# Mutational analysis of an antibody Fv designed against a Corynebacterium gamma carbonic anhydrase family protein

## The starting design

The starting design is an antibody Fv that lies across loops and short strands of a gamma carbonic anhydrase family protein from Corynebacterium. All structures here are predicted, and every change in binding comes from a computational assessment of them, not from measurement.

Target: MSPLILPFEGKVPRIHASAWIAPNATIIGDVEIGPNASVFYNVVLRGDTNKITIGARSNIQDNSVFHCDADAPATLEEDVTIGHMALVHGAYVEAGSLIGMHAALLSHSRVGAGSLIAGGALVLEGQEIPAG

Starting design: VH: EVQLQESGPSLVKPSQTLSLTCSVTGDSNYHGRRSWIRKFPGNKLEYMGYIRTPEDIFYHPSLKSRISITRDTSKNQYYLQLNSVTTEDTATYYCARDPLEYWGQGTSVTVSS VL: DIVLTQSPATLSVTPGDSVSLSCRASQSVRDDLHWYQQKSHESPRLLIKYADFPLSGIPSRFSGSGSGTDFTLSINSVETEDFGMYFCQQSKGKLLTFGGGTKLEIK

The predicted pose of the binder on its target:
Amino acid sequence: MSPLILPFEGKVPRIHASAWIAPNATIIGDVEIGPNASVFYNVVLRGDTNKITIGARSNIQDNSVFHCDADAPATLEEDVTIGHMALVHGAYVEAGSLIGMHAALLSHSRVGAGSLIAGGALVLEGQEIPAG
Amino acid sequence: EVQLQESGPSLVKPSQTLSLTCSVTGDSNYHGRRSWIRKFPGNKLEYMGYIRTPEDIFYHPSLKSRISITRDTSKNQYYLQLNSVTTEDTATYYCARDPLEYWGQGTSVTVSS
Amino acid sequence: DIVLTQSPATLSVTPGDSVSLSCRASQSVRDDLHWYQQKSHESPRLLIKYADFPLSGIPSRFSGSGSGTDFTLSINSVETEDFGMYFCQQSKGKLLTFGGGTKLEIK
Repeated sequence: MSPLILPFEGKVPRIHASAWIAPNATIIGDVEIGPNASVFYNVVLRGDTNKITIGARSNIQDNSVFHCDADAPATLEEDVTIGHMALVHGAYVEAGSLIGMHAALLSHSRVGAGSLIAGGALVLEGQEIPAG
Repeated sequence: EVQLQESGPSLVKPSQTLSLTCSVTGDSNYHGRRSWIRKFPGNKLEYMGYIRTPEDIFYHPSLKSRISITRDTSKNQYYLQLNSVTTEDTATYYCARDPLEYWGQGTSVTVSS
Repeated sequence: DIVLTQSPATLSVTPGDSVSLSCRASQSVRDDLHWYQQKSHESPRLLIKYADFPLSGIPSRFSGSGSGTDFTLSINSVETEDFGMYFCQQSKGKLLTFGGGTKLEIK
């Protein structure tokens, strides 16, 4: 079984060859995945509304979902960890941050570098979490 | 489409302060680093520093005593101030945003008496 | 400071030739090494990020390789529009540094 990788409106996911993508991940449209990133089982990256960027060495744990709003792309900088069953919806996650399991990051939110977001946390639309 | 444009004087006298503005359009919801880079005669590029937030600013160590990078988010602008300039500060100055995919056109600054 | 040393300083070639440009780092930068093209009177243009990941729209004749301290930019079958300066740049540290550049010029 191979991951489901689909174009959307002429945009094809751009995935670096060193990235590891689980056999049942779903990656659609305007998605860029950098070197040595990992996308685990049942992850959905749906880049049909705006761009999804996964920085180098970042990992997305099982069952997490990425989506966007038309004015809010979803971005992980380098060395970010997204815990299991998390939602990243139009949020910006700065380098080295860890997003706890079952957390939800809403559109236009920002998580500052090197931050730890607790499991189950809700980061509200437009909310900014400072570094550290 | 992201666009960056530098503005400021093209000639500055030694010992004065060089002040440049970067005006940005098309980068809504970008939260990364906003940078200044300069290119000396002879094609040497130097990363001068960045601002992300008032609490996350970085300056090149050799410039730290005389450089200031600030931003005005309401105008979508950021600024370079370089104090006590000498002729060695003559360069083309670029604003850019990390990961340095988007650059301004550059502005040539000559430091001369 | 992480010093990037580019060689050769100048490459003189005929269109259609294939070339390789070298960048060596004074310490490991892992894969955080990027390549730029700069033509006269233009801003630098990012070609390759993370050593071997071209930006969307970059011609397929450009490719990058390497990791750690030794990196190569390859241009297969140089075209007349490719002449200009080429710089490598590392992003491992907060202080980004550039190589001294390689000038690609017509023979």

Binder residues carry the prefix H: (heavy chain) or L: (light chain), and target residues carry none. Numbering is sequential along each chain.

In CDR-H1, H:His31 rests against Tyr92 and Arg110. In CDR-H2, H:Arg52 forms salt bridges with Glu77 and Glu94, while H:Asp56 lies near the like-charged Glu94. CDR-L1 pairs L:Asp31 and L:Asp32 with Arg57, and the framework residue L:Lys49 pairs with Glu32. CDR-L2 covers the surface around Arg14, His16 and Pro35.

Each variant is made from, and compared with, the working design, the best so far. Only mutations from favored variants are carried forward.

## L:Asp52 to Tyr and L:Pro54 to Trp

Mutating L:Asp52 to Tyr and L:Pro54 to Trp is predicted to weaken binding greatly. In CDR-L2, the aspartate hydrogen-bonds to His16 and the proline's backbone to Arg14. The variant cannot be placed reliably, so new contacts are unknown, but bulky rings may crowd this close-fitting loop.

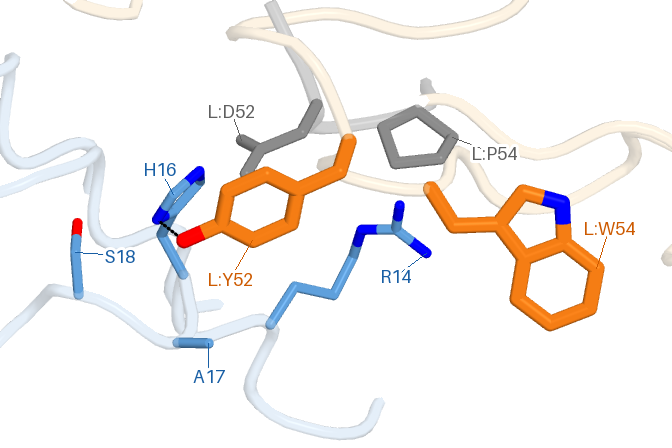
L:Asp52 to Tyr and L:Pro54 to Trp near Arg14 and His16, with old side chains gray, new ones orange and target residues blue. In every panel, a dashed line is a polar contact in that particular model; only those that persist from model to model count as bonds in the text.

## H:Arg52 to Lys, L:Asp31 to Leu, L:Tyr50 to Phe and L:Phe53 to Pro

Together, H:Arg52 to Lys, L:Asp31 to Leu, L:Tyr50 to Phe and L:Phe53 to Pro are strongly disfavored by the calculation. No dependable pose emerges. The mutations remove the guanidinium facing Glu77 and Glu94, a charge facing Arg57, the hydroxyl bonded to Glu78, and the ring lying on Arg14 and His16. Any of these losses could matter.

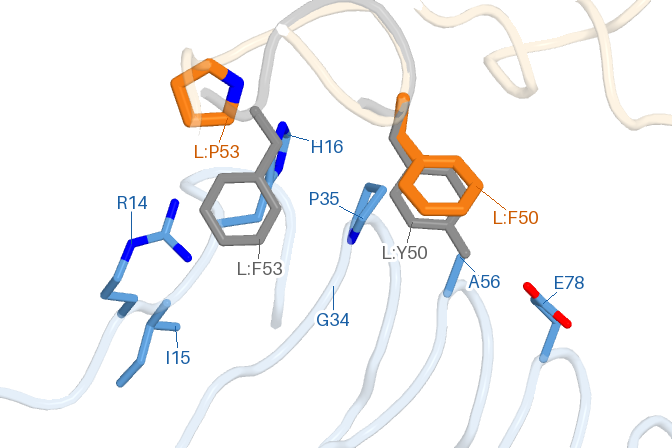
L:Phe53 to Pro and L:Tyr50 to Phe, overlaid on the earlier pose near His16, Pro35 and Glu78.

## L:Asp32 to Tyr and L:Lys49 to Tyr

With L:Asp32 to Tyr and L:Lys49 to Tyr, the modelled interface deteriorates sharply. The binding mode becomes uncertain. Neutral tyrosines cannot reproduce the salt bridges to Arg57 and Glu32, which suggests that charge pairing helps locate the light chain.

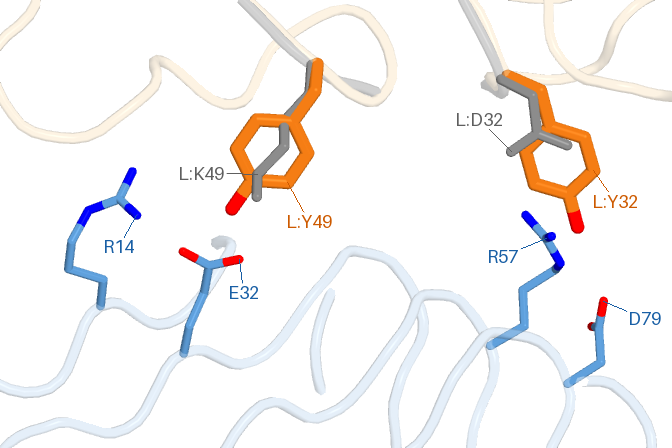
L:Lys49 to Tyr and L:Asp32 to Tyr, overlaid on the earlier pose beside Glu32 and Arg57.

## H:Arg52 to Lys and L:Tyr50 to Val

Combining H:Arg52 to Lys with L:Tyr50 to Val is predicted to diminish binding severely. Again the pose is unresolved. Lysine keeps the charge but may span Glu77 and Glu94 less well than arginine's broad guanidinium. Valine offers less surface to Pro35 and Ala56, and no hydroxyl to Glu78.

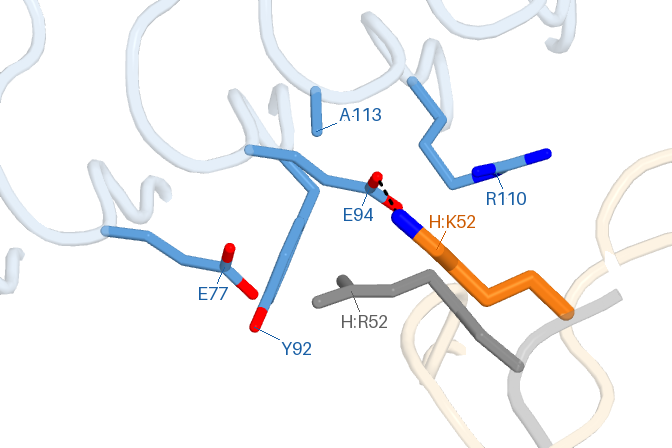
H:Arg52 to Lys near Glu77, Tyr92 and Glu94.

## H:Ser28 to Gly and H:Gly32 to Tyr

The calculation heavily disfavors H:Ser28 to Gly with H:Gly32 to Tyr. These CDR-H1 positions only graze Asp71 and Tyr92, respectively, so lost contacts hardly explain the absence of a credible pose. Tyrosine may be too large here, or moving the glycine may reshape the loop.

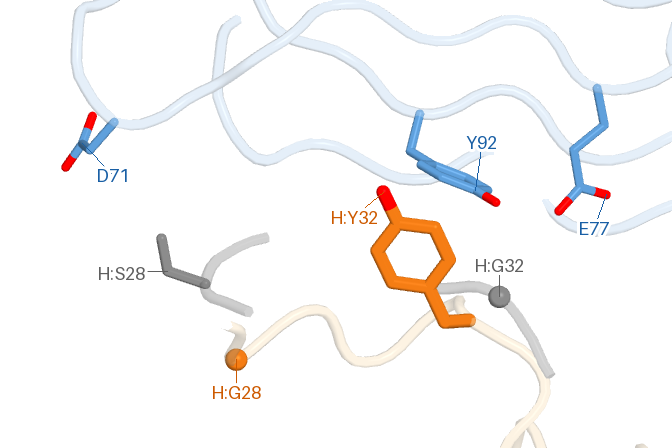
H:Gly32 to Tyr and H:Ser28 to Gly, overlaid on the earlier pose near Tyr92 and Asp71.

## H:Asp56 to Asn and H:Asp98 to Gly

Mutating H:Asp56 to Asn and H:Asp98 to Gly is predicted to strengthen binding. The neutral asparagine brushes Glu94 and Arg110, plausibly relieving the aspartate's repulsion from Glu94. Position H:98, in CDR-H3, has no persistent target contact before or after, though an indirect contribution remains possible. This variant becomes the working design.

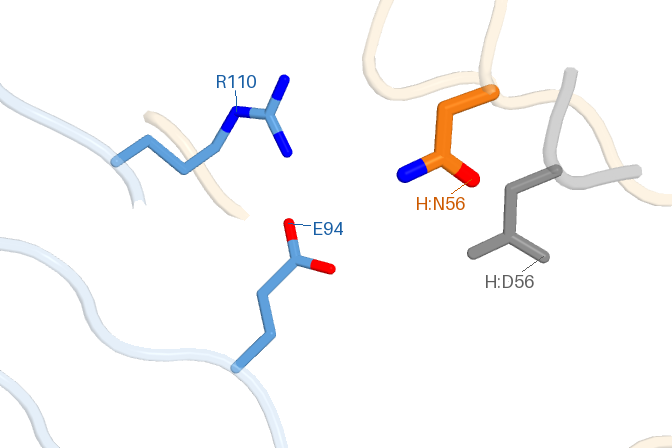
H:Asp56 to Asn beside Glu94 and Arg110.

## L:Asp31 to Gln and L:Tyr50 to Met

The pair L:Asp31 to Gln and L:Tyr50 to Met is disfavored by the calculation. Glutamine retains a hydrogen bond to Asn36 but loses the salt bridge to Arg57. Methionine still covers Pro35 and Ala56 but gives up both packing and hydrogen bonding with Glu78. Small packing gains in CDR-H1 apparently fail to offset these polar losses.

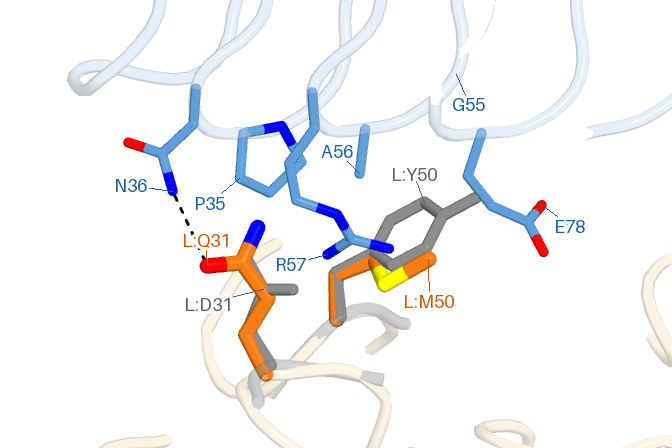
L:Tyr50 to Met and L:Asp31 to Gln near Pro35, Asn36, Arg57 and Glu78.

## L:Phe53 to Trp and L:Leu55 to Glu

With L:Phe53 to Trp and L:Leu55 to Glu, the modelled interface improves. The indole keeps phenylalanine's contacts with Arg14, His16, Glu32, Ile33 and Gly34, and extends to Pro35. The glutamate replaces a leucine that skimmed Arg14 and sits near the like-charged Glu32, while L:Arg30 loses a salt bridge to Asp79. Broader aromatic packing is therefore the likelier benefit, although it is not isolated. Both mutations join the working design.

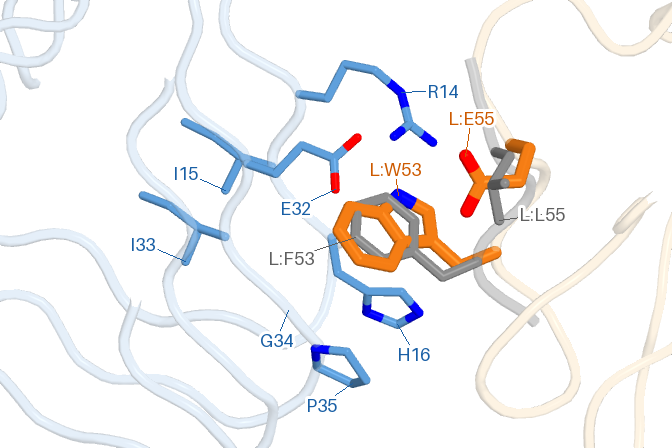
L:Phe53 to Trp and L:Leu55 to Glu near Arg14, His16, Glu32 and Pro35.

## H:Tyr30 to Met, H:His31 to Ser, H:Arg52 to Asn and L:Ser56 to Asp

Introducing H:Tyr30 to Met, H:His31 to Ser, H:Arg52 to Asn and L:Ser56 to Asp is predicted to diminish binding. The pose shifts. Serine loses histidine's packing on Arg110 and its hydrogen bond to the His108 backbone, and asparagine offers only a neutral hydrogen bond and packing at Glu94. The backbones of H:Met30 and H:Ser31 now bond to Arg110, and H:Arg33 takes over Glu77, seemingly without compensating. Position L:56 touches Arg14 either way.

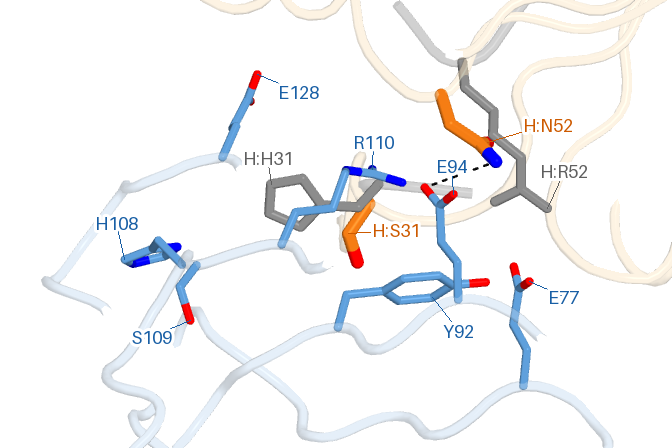
H:His31 to Ser and H:Arg52 to Asn near Glu77, Glu94, His108 and Arg110.

## H:Ser28 to Thr, H:Tyr30 to Ile, H:Gly32 to Ala and H:Pro54 to Lys

The set H:Ser28 to Thr, H:Tyr30 to Ile, H:Gly32 to Ala and H:Pro54 to Lys is predicted to boost binding. Threonine hydrogen-bonds to Asn50 and packs against Asp71, where serine had no stable contact. Isoleucine settles on His108, whereas tyrosine merely grazed Tyr92. The unchanged H:Asn29 leaves His108 for Pro73, Tyr92 and a hydrogen bond to Thr75. Alanine only skims Tyr92 and lysine has no lasting contact, so the gain probably reflects better seating of CDR-H1 as a whole. All four mutations are carried forward.

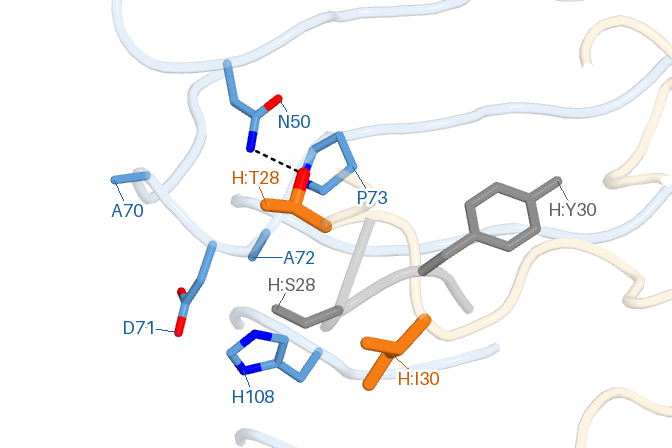
H:Ser28 to Thr and H:Tyr30 to Ile near Asn50, Asp71 and His108, with the old binder overlaid on the new pose.

## H:His31 to Ser and H:Asn56 to Asp

The calculation disfavors H:His31 to Ser with H:Asn56 to Asp. Serine keeps Tyr92 but loses Arg110, Glu128 and the bond to the His108 backbone, and aspartate puts negative charge back beside Glu94. H:Asn29 also loses Thr75 and H:Ile30 loses His108, suggesting that the loop's contacts depend on one another.

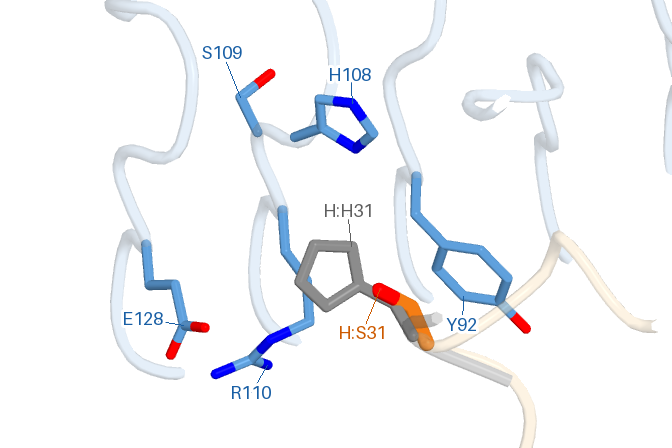
H:His31 to Ser near Tyr92, His108, Arg110 and Glu128.

## H:Thr28 to Tyr and H:His31 to Trp

Mutating H:Thr28 to Tyr and H:His31 to Trp is predicted to weaken binding. Tryptophan reproduces histidine's contacts without adding any. Tyrosine packs on Asp71 and Pro73 but forfeits the hydrogen bond to Asn50. H:Ile30 no longer packs on His108, nor L:Tyr50 on Glu78, so the added bulk may disturb the fit.

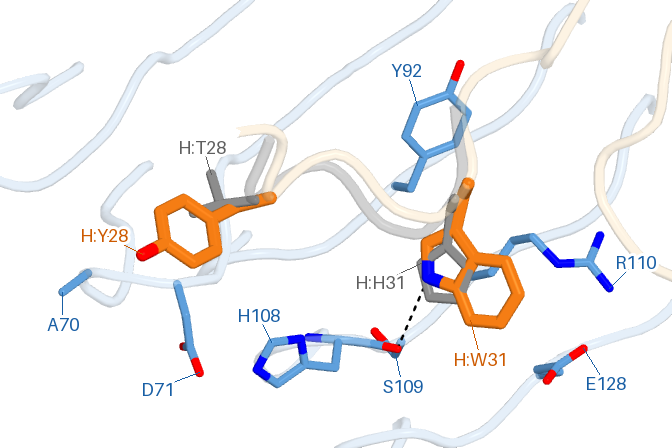
H:His31 to Trp and H:Thr28 to Tyr near Asp71, Tyr92 and Arg110.

## L:Asp32 to Arg and L:Asp52 to Gly

After L:Asp32 to Arg and L:Asp52 to Gly, the modelled interface deteriorates markedly. Arginine gains salt bridges to Glu78 and Asp79, but confronts Arg57, the aspartate's former partner, and L:Arg30 loses the Asp79 pairing it had regained. Glycine drops the hydrogen bond to His16. The new ion pairs apparently cannot repay these combined costs.

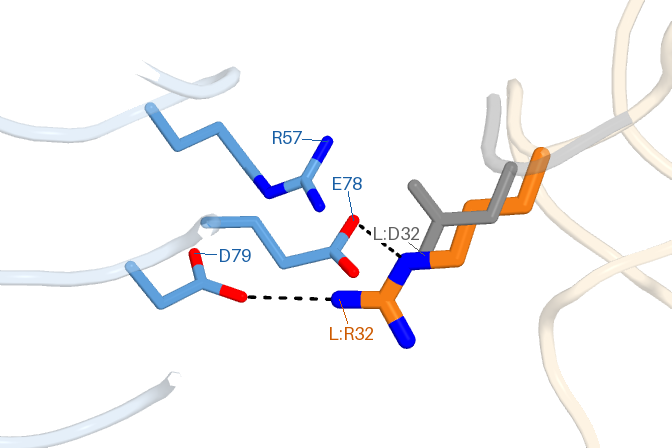
L:Asp32 to Arg among Arg57, Glu78 and Asp79.

## L:Arg30 to Tyr, L:Tyr50 to Arg, L:Asp52 to Arg and L:Glu55 to Lys

A variant with L:Arg30 to Tyr, L:Tyr50 to Arg, L:Asp52 to Arg and L:Glu55 to Lys is strongly disfavored by the calculation. It has no trustworthy pose. It removes like-charge pairings with Arg57 and Glu32, but also the side chains that engage Asp79, Glu78 and His16. The much more positive CDR-L2 may be repelled by Arg14 and Arg57.

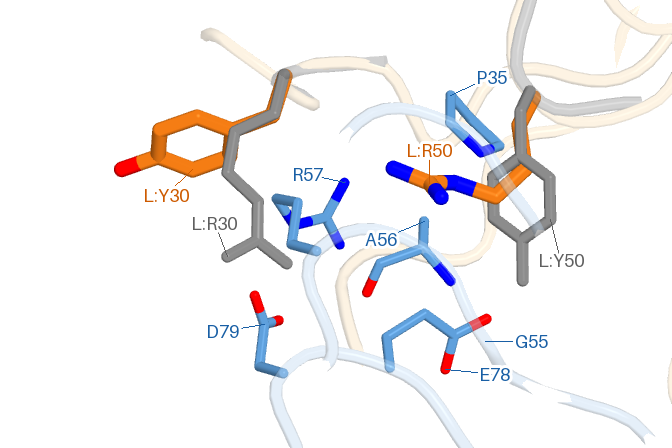
L:Tyr50 to Arg and L:Arg30 to Tyr, overlaid on the earlier pose near Arg57, Glu78 and Asp79.

## L:Tyr50 to Lys and L:Asp52 to Glu

Pairing L:Tyr50 to Lys with L:Asp52 to Glu is predicted to diminish binding substantially. Glutamate preserves the hydrogen bond to His16. Lysine keeps Pro35 but loses Ala56 and Glu78 and brings positive charge near Arg57, making it the more probable cause.

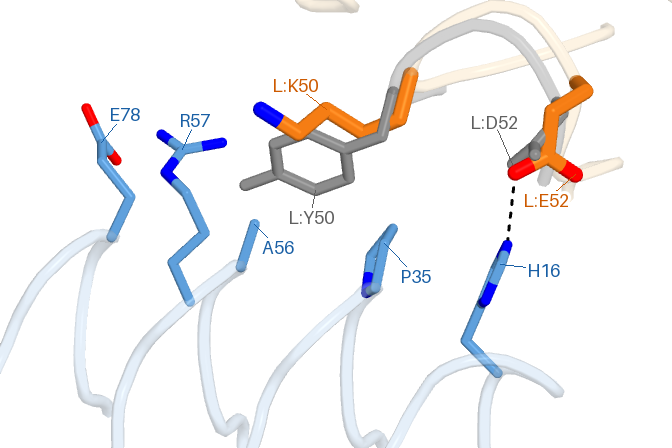
L:Tyr50 to Lys and L:Asp52 to Glu near His16, Pro35, Arg57 and Glu78.

## H:Thr28 to Pro, H:Asn29 to Arg, H:Asn56 to Asp and L:Asp32 to Arg

Combining H:Thr28 to Pro, H:Asn29 to Arg, H:Asn56 to Asp and L:Asp32 to Arg is predicted to weaken binding greatly. Proline trades Asn50 and Asp71 for Pro73. H:Arg29 bonds to Thr53 but abandons Pro73, Thr75 and Tyr92, and approaches Lys51. H:Asp56 faces Glu94, and L:Arg32 faces Arg57 despite pairing with Glu78 and Asp79. Repulsion probably compounds the loss of CDR-H1 contacts.

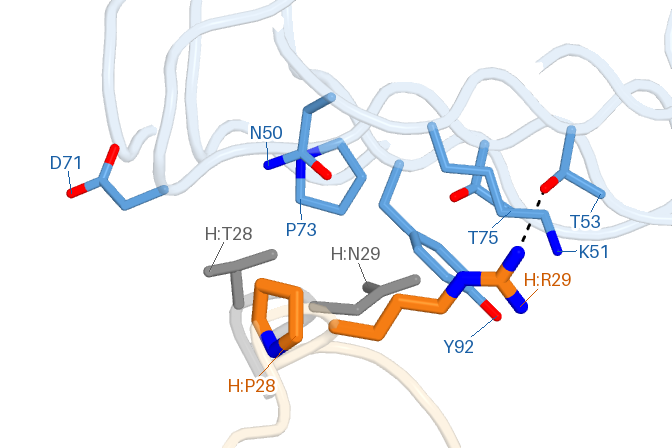
H:Asn29 to Arg and H:Thr28 to Pro near Asn50, Lys51, Pro73 and Thr75.

## The final design

The best design overall carries H:Thr28, H:Ile30, H:Ala32, H:Lys54, H:Asn56, H:Gly98, L:Trp53 and L:Glu55. It is predicted to bind far more strongly than the starting design, and its interface is modelled with confidence.

Final design: VH: EVQLQESGPSLVKPSQTLSLTCSVTGDTNIHARRSWIRKFPGNKLEYMGYIRTKENIFYHPSLKSRISITRDTSKNQYYLQLNSVTTEDTATYYCARGPLEYWGQGTSVTVSS VL: DIVLTQSPATLSVTPGDSVSLSCRASQSVRDDLHWYQQKSHESPRLLIKYADWPESGIPSRFSGSGSGTDFTLSINSVETEDFGMYFCQQSKGKLLTFGGGTKLEIK

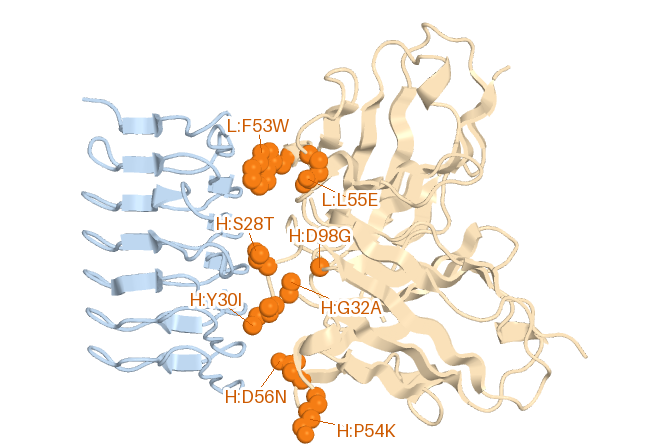
The final complex, with the target pale blue, the binder pale orange and side chains that differ from the start as orange spheres.

## What the target wants from a binder

Because mutations always come in groups, preferences at single positions are inferences. On the heavy chain, the predictions favor a compact CDR-H1: small polar side chains at H:28 and H:29 for Asn50 and Thr75, an aliphatic one at H:30 for His108, and a small one at H:32. H:31 suits histidine, which packs on Tyr92, Arg110 and Glu128 while bonding to the His108 backbone. Glu77 and Glu94 are best met by arginine at H:52, with a neutral neighbor at H:56.

On the light chain, the predictions favor aspartates at L:31 and L:32 for Arg57, lysine at L:49 for Glu32, and a small hydrogen-bonding side chain at L:52 for His16. Tyrosine at L:50 combines packing on Pro35 and Ala56 with a bond to Glu78, and tryptophan at L:53 covers the surface from Arg14 to Pro35.

They disfavor new positive charge near Arg57 or Lys51, negative charge beside Glu94, extra bulk in CDR-H1 or at L:52 and L:54, and replacements that keep packing but sacrifice a polar contact.